Target, a winged helix-turn helix domain-containing protein from Cyanophyceae: MAGVYKIEISESEAKLKELLRKEKTGSGKERIQVLYLLKTKKAKTVTEAAEMLGRNRVTVQDWLGKYRQGGLEKLLSKKVSTGRPRKVPQWAEKALEKR

Starting nanobody (VHH), numbered sequentially along the chain: EVQLVESGGGVVQPGGSLRLSCAASGFTFSNFSMEWVRQAPGKGPEWVSSIFSSIPLTLYADSVKGRFTISRDNSKNTLYLQMNSLRPEDTALYYCARGPTGGGGSGGLKYVYSSQGTLVTVSS

The two are predicted to dock like this:
Amino acid sequence: MAGVYKIEISESEAKLKELLRKEKTGSGKERIQVLYLLKTKKAKTVTEAAEMLGRNRVTVQDWLGKYRQGGLEKLLSKKVSTGRPRKVPQWAEKALEKR
Amino acid sequence: EVQLVESGGGVVQPGGSLRLSCAASGFTFSNFSMEWVRQAPGKGPEWVSSIFSSIPLTLYADSVKGRFTISRDNSKNTLYLQMNSLRPEDTALYYCARGPTGGGGSGGLKYVYSSQGTLVTVSS
């Protein structure tokens, strides 16, 4: 639609699943999970994906901004953290993995 | 103009090996991730393997894991795929693709695919 841009996820579902398997950090897994949820339509909006991960919507929007700018390599750059401790409940991660 | 030219395909018996090459030109090869894709007769494209530019990461489809190895030589602008223990289901047209930039330039999410490919036939 003219004037409206939606996120296009170019990676195949298979590539995203393998990337999830290989990624060792919790933060990296979450960033890849956003792409996976949107690609597979398990989350229909950025807000829904953020809710499923227990993350602030603005944080997920920032990740998608990086993805638009430089793809997976920009998104998964591991240089700088926010400097804040992050808590991810184990039950939340397991709930997002069920199929 | 981006150009990607594959070579190394051929006919091989099951269990055999082949090494594919993809010569790249028209862009700064070291700034981009690269991948191999294949298309079997009558089927859609299937992602095979990826290699990243700025991080030491390689990815493989489950169907080829343990048998195929992707590599690159940035000094020669060349991408490689070593294929071992080949099976009849590996028969396909193999082509390389330039993926997104590794954060050094504008590439967005777009992939650039070769228009030619190299044919691999695994047959007894």
């Amino acid at each position: 639609m003219a004037g409206v841009y939606k996120i296009e996820i170019s990676e195949s579902e298979a590539k995203l699943k393998e990337l999830l398997r290989k990624e060792k950090t919790g933060s990296g897994k979450e960033r890849i999970q956003v792409l996976y949820l949107l690609k597979t339509k398990k989350a229909k909006t950025v807000t829904e994906a953020a809710e499923m991960l227990g993350r602030n919507r603005v944080t997920v929007q920032d990740w998608l901004g990086k993805y638009r700018q430089g793809g997976l390599e920009k998104l998964l750059s591991k240089k700088v953290s926010t400097g804040r401790p992050r808590k991810v409940p184990q039950w939340a991660e397991k709930a997002l993995e069920k199929r | 103009e981006v150009q990607l030219v594959e070579s190394g395909g051929g006919v091989v018996q099951p269990g055999g090996s082949l090494r594919l090459s993809c010569a790249a030109s028209g862009f700064t090869f070291s700034n981009f991730s690269m991948e191999w894709v294949r298309q079997a007769p009558g089927k859609g494209p299937e992602w095979v393997s990826s290699i990243f530019s700025s991080i030491p990461l390689t990815l493989y489809a489950d169907s080829v894991k343990g048998r195929f190895t992707i590599s690159r030589d940035n000094s020669k602008n060349t991408l490689y795929l070593q294929m071992n223990s080949l099976r009849p289901e590996d028969t396909a047209l193999y082509y390389c693709a330039r993926g997104p930039t590794g954060g050094g330039g504008s590439g967005g999410l777009k992939y650039v695919y070769s228009s030619q490919g190299t044919l691999v036939t695994v047959s007894s």

All structures and binding effects below were computed rather than measured, and are best read as plausible estimates.

## Variant 1: Y111N

The Y111N change was predicted to reduce affinity for the target. Y111, in the binder's CDR3 loop, had rested against target S10 and hydrogen-bonded to target E11 and K15. The variant could not be placed reliably, perhaps because asparagine lacked the reach and packing surface of the phenol ring. The starting sequence remained the working design.

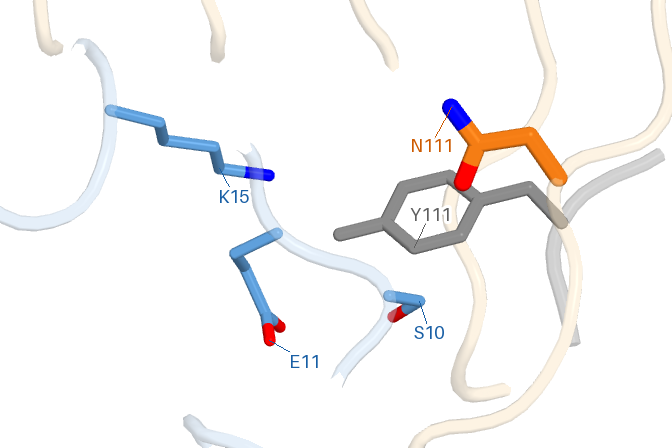
Y111N beside target S10, E11 and K15, with the old side chain in gray, the new one in orange and target residues in blue. The close-ups each come from a single predicted structure, whose polar contacts are dashed; the text follows the consensus of the predictions, so the two can differ.

## Variant 2: S50D and S53N

When S50D and S53N were applied, modelled binding weakened. In the CDR2 region, S50 had hydrogen-bonded to target K15, and S53 to target E73 through both backbone and side chain. No dependable pose emerged. Either larger residue may have disturbed these close polar contacts, and neither was kept.

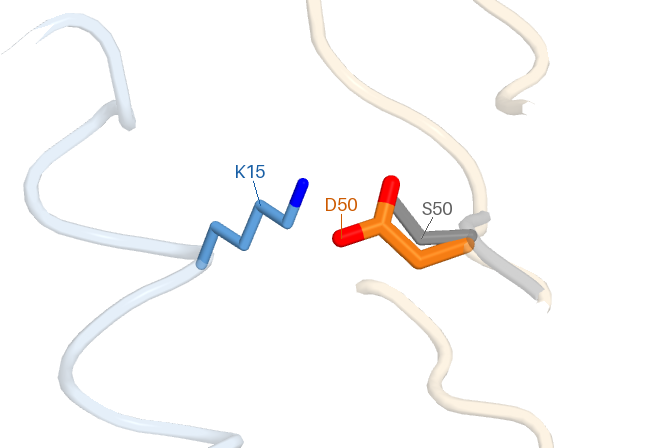
S50D near target K15, with the variant laid onto the earlier design's pose.

## Variant 3: S54Y and G108F

For S54Y with G108F, the predicted outcome was a loss of affinity. S54 in CDR2 had made backbone and side-chain hydrogen bonds to target E73, whereas G108 in CDR3 had no stable contact. Tyrosine probably could not position its hydroxyl as serine did, but the pose was uncertain and G108F may have contributed. Both were dropped.

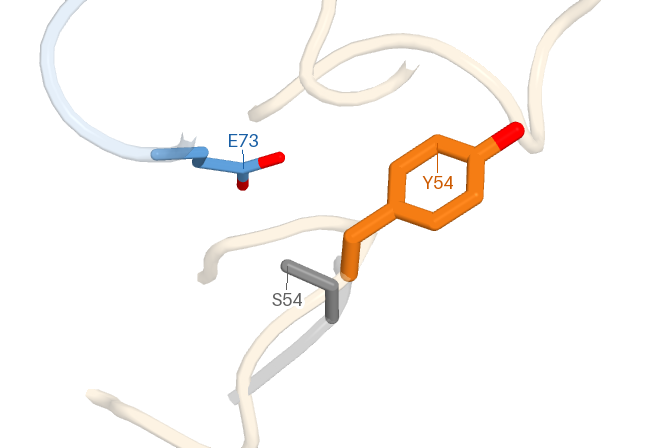
S54Y beside target E73.

## Variant 4: S54D

For this binder, S54D alone was predicted to hinder binding. It replaced the hydroxyl bonded to target E73 with a carboxylate, and the binding geometry became unclear. Losing a hydrogen-bond donor was a likely cause, possibly compounded by repulsion between the acids. S54 was retained.

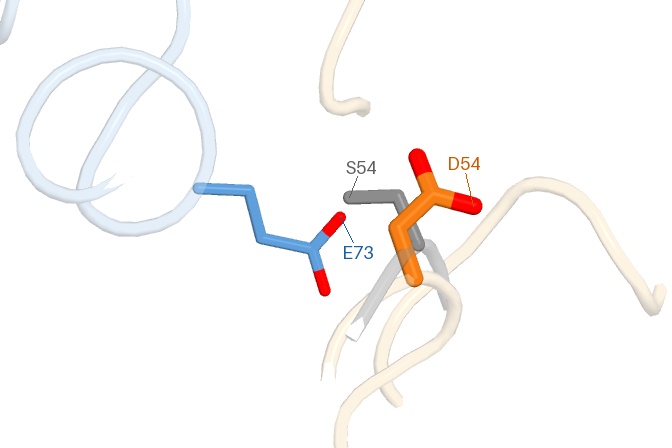
S54D beside target E73.

## Variant 5: S54G and L109K

The main finding for S54G with L109K was a weaker computed interaction. Glycine removed the hydroxyl facing target E73. L109 in CDR3 had formed a backbone hydrogen bond with target S10 and leaned on target R68, whose charge might repel a lysine. The variant had no reliable pose, the two effects could not be separated, and both changes were discarded.

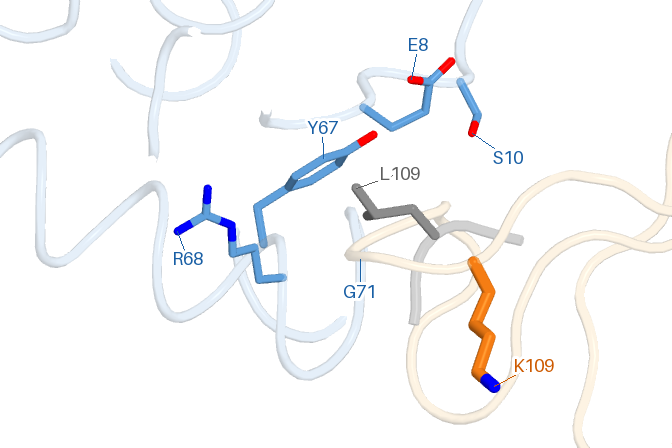
L109K among target E8, S10, Y67, R68 and G71.

## Variant 6: I55T

I55T left predicted binding about level with the working design. I55 in CDR2 had only grazed target E73, and the smaller threonine made no lasting contact. The isoleucine therefore seemed to contribute little, but the change brought no advantage and was not adopted.

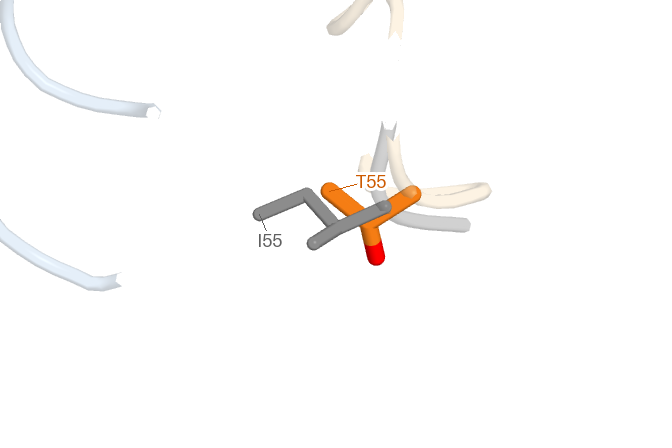
I55T, with no target residue near enough to be drawn.

## Variant 7: S33G and G104P

The S33G and G104P changes together boosted predicted affinity. S33 in CDR1 had merely brushed target E73, while G33 formed a backbone hydrogen bond to it. Binder L57 also gained packing against target K22. Position 104 in CDR3 had no persistent contact before or after. The new bond may have helped, as may stiffening of the glycine-rich CDR3 by proline, but neither change was tested alone. Both entered the working design.

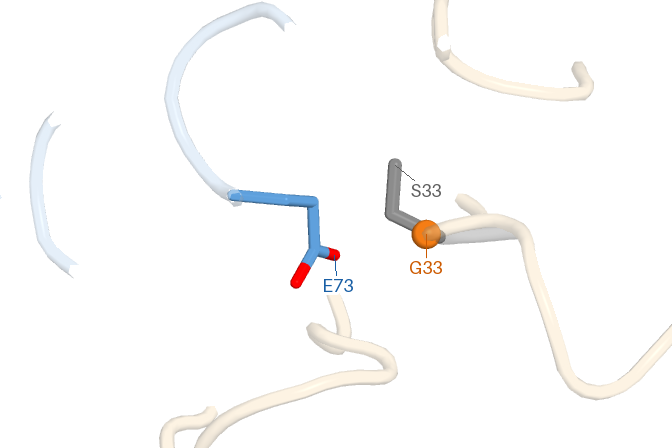
S33G beside target E73.

## Variant 8: S50E

When S50E was applied, the modelled interaction weakened. S50 had hydrogen-bonded to target K15, and although glutamate could in principle pair with that lysine, no trustworthy pose was found. Together with the earlier S50D-containing variant, this suggested a site suited to a small, neutral residue. S50 stayed.

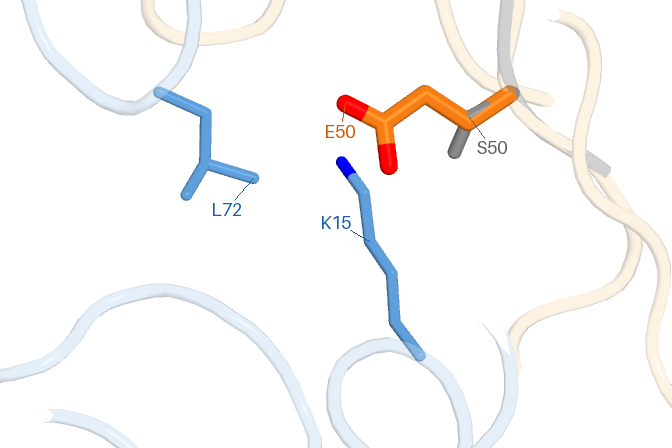
S50E near target K15 and L72, with the variant superimposed on the earlier design's pose.

## Variant 9: F52N and L59W

For F52N with L59W, the prediction was a large loss of affinity. F52 in CDR2 had covered target L72, E73 and L76, and binder L59 had nestled among K15, E18, L19 and K22 on another target helix. The variant could not be positioned with confidence. Lost hydrophobic packing at 52, crowding at 59 or both could have been responsible, and neither change was kept.

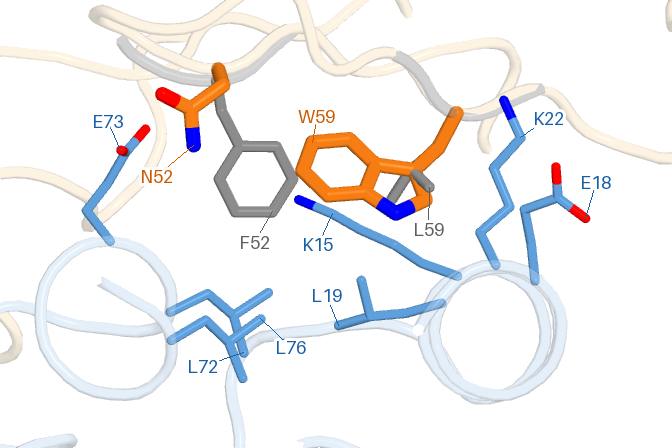
L59W and F52N laid onto the earlier design's pose, with target K15, E18, L19, K22, L72, E73 and L76.

## Variant 10: S54G

For this binder, S54G alone hindered predicted binding. Glycine could not supply serine's side-chain hydrogen bond to target E73, and the pose became uncertain. Since no bulk or charge was added, the result pointed to the hydroxyl itself, although extra loop flexibility may also have mattered. The change was discarded.

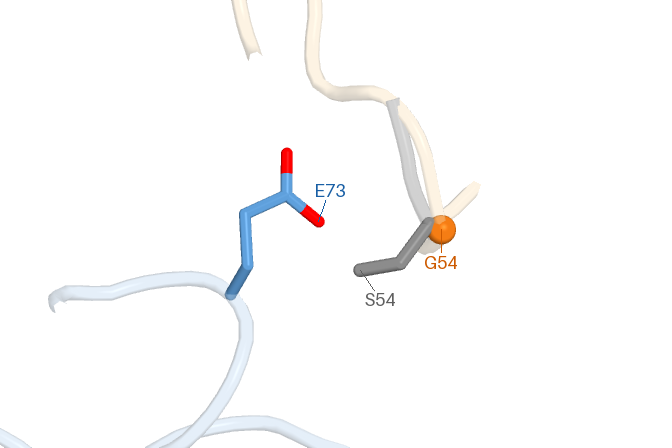
S54G beside target E73.

## Variant 11: G33D

The key result for G33D was a much weaker predicted interaction. G33 had made a backbone hydrogen bond to target E73, whereas the variant had no well-defined placement. The short aspartate side chain may have held its charge close to that acid without reaching a compensating partner. G33 was retained.

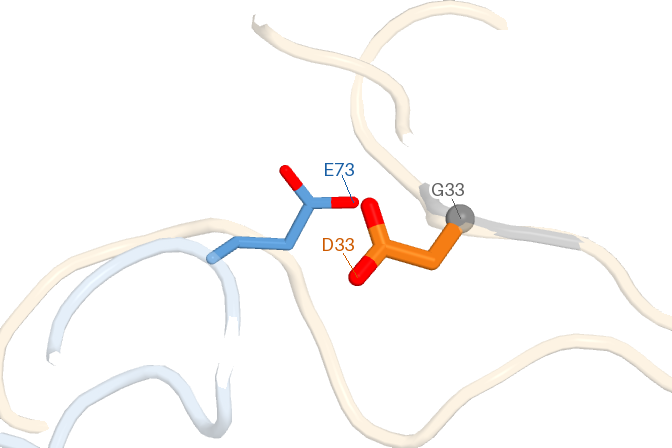
G33D near target E73, with the variant overlaid on the earlier design's pose.

## Variant 12: S54K

S54K lowered predicted binding relative to the working design. K54 kept the backbone hydrogen bond to target E73 and lay against that residue, but the side-chain bond disappeared and no salt bridge replaced it. Binder Y111 also lost its hydrogen bond to target E11. Serine's geometry apparently mattered more than complementary charge, and S54 stayed.

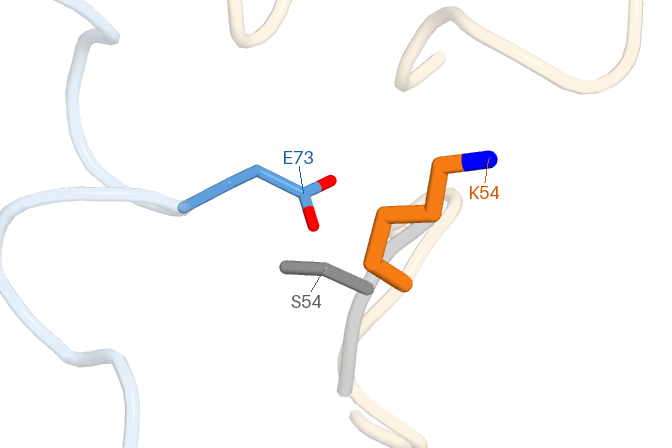
S54K beside target E73.

## Variant 13: I55R

The I55R change was predicted to raise affinity greatly. In the working design, I55 had rested on target L76. R55 instead formed a salt bridge with E23 in a target loop, and binder Y60 gained a backbone hydrogen bond to target E18. Arginine's length and charge probably secured a partner unavailable to isoleucine or threonine. The change was carried forward.

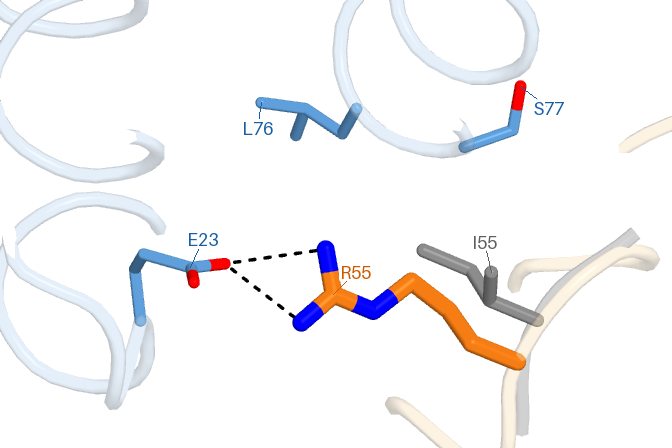
I55R with target E23, L76 and S77.

## Variant 14: F52N and P100N

When F52N and P100N were applied, computed binding weakened sharply. F52 had been seated against target L19, L72, E73 and L76, while P100 in CDR3 only skimmed target G70 and G71. No reliable pose remained. Large losses in both F52N-containing variants suggested that the aromatic packing mattered, though neither isolated it. The working design was unchanged.

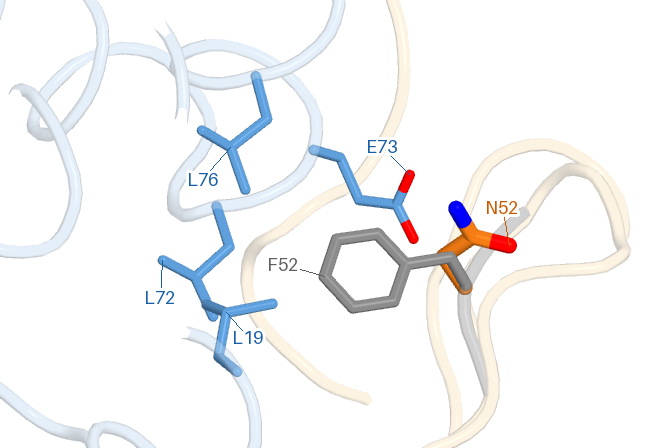
F52N laid onto the earlier design's pose, with target L19, L72, E73 and L76.

## Variant 15: Y111K

For Y111K, the predicted outcome was lower affinity. Tyrosine's packing against target S10 and hydrogen bonds to target E11 and K15 gave way to no stable contact. Like asparagine, lysine apparently could not replace a rigid ring whose hydroxyl both donates and accepts hydrogen bonds. Y111 was retained.

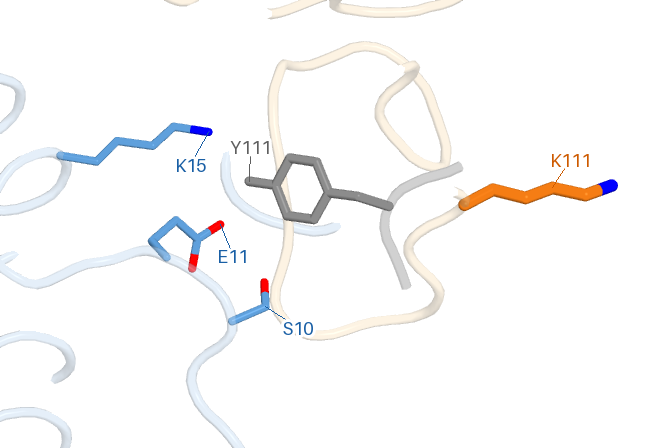
Y111K beside target S10, E11 and K15.

## Variant 16: G33E

For this binder, G33E was predicted to help binding. E33 kept the backbone hydrogen bond to target E73, added packing against it and formed a salt bridge with target K15, despite lying near the like-charged target E11. The pose shifted, and binder F52 lost contact with target L19 and L76. Glutamate's extra methylene plausibly let it reach the lysine where aspartate could not. The change was adopted.

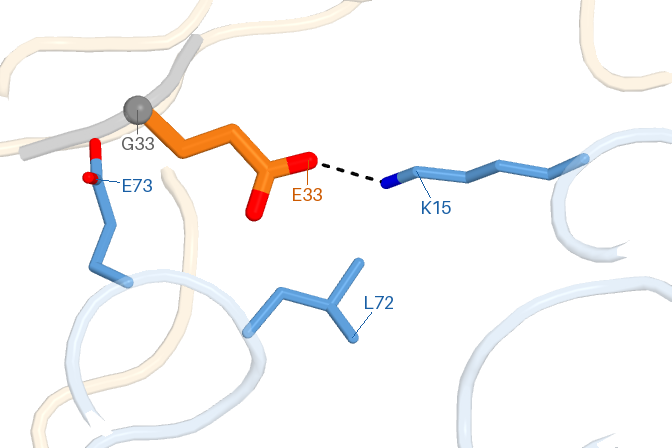
G33E with target K15, L72 and E73.

## Final design and target preferences

The best design carried S33E, I55R and G104P. It was predicted to bind far better than the starting nanobody, with a confidently modelled interface.

Final sequence: EVQLVESGGGVVQPGGSLRLSCAASGFTFSNFEMEWVRQAPGKGPEWVSSIFSSRPLTLYADSVKGRFTISRDNSKNTLYLQMNSLRPEDTALYYCARGPTGGPGSGGLKYVYSSQGTLVTVSS

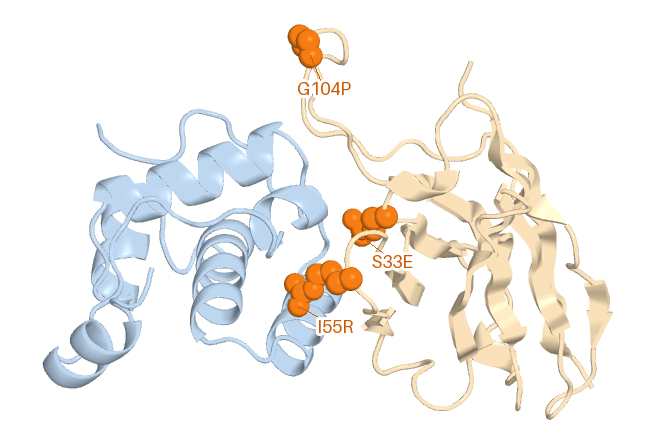
The final complex, with the target in pale blue, the binder in pale orange and side chains that differ from the start as orange spheres.

The predictions favored long charged side chains that reached opposite charges: glutamate at binder position 33 for target K15, and arginine at 55 for target E23. Around target K15, they also favored a small serine at 50 and tyrosine at 111, alongside the untested binder residues E35 and W47. Target E73 was held by backbone hydrogen bonds from binder positions 33, 53 and 54, and serine at 54 outperformed every replacement tried. Hydrophobic packing by binder F52, L59 and L109 appeared worth preserving, although that evidence came only from paired changes, and the contribution of P104 remained unresolved.

The predictions disfavored aspartate at 33, acids at 50, and removal of the serine hydroxyl at 54 or the rings at 52 and 111. Complementary charge appeared useful only where the side chain's length and geometry suited the site.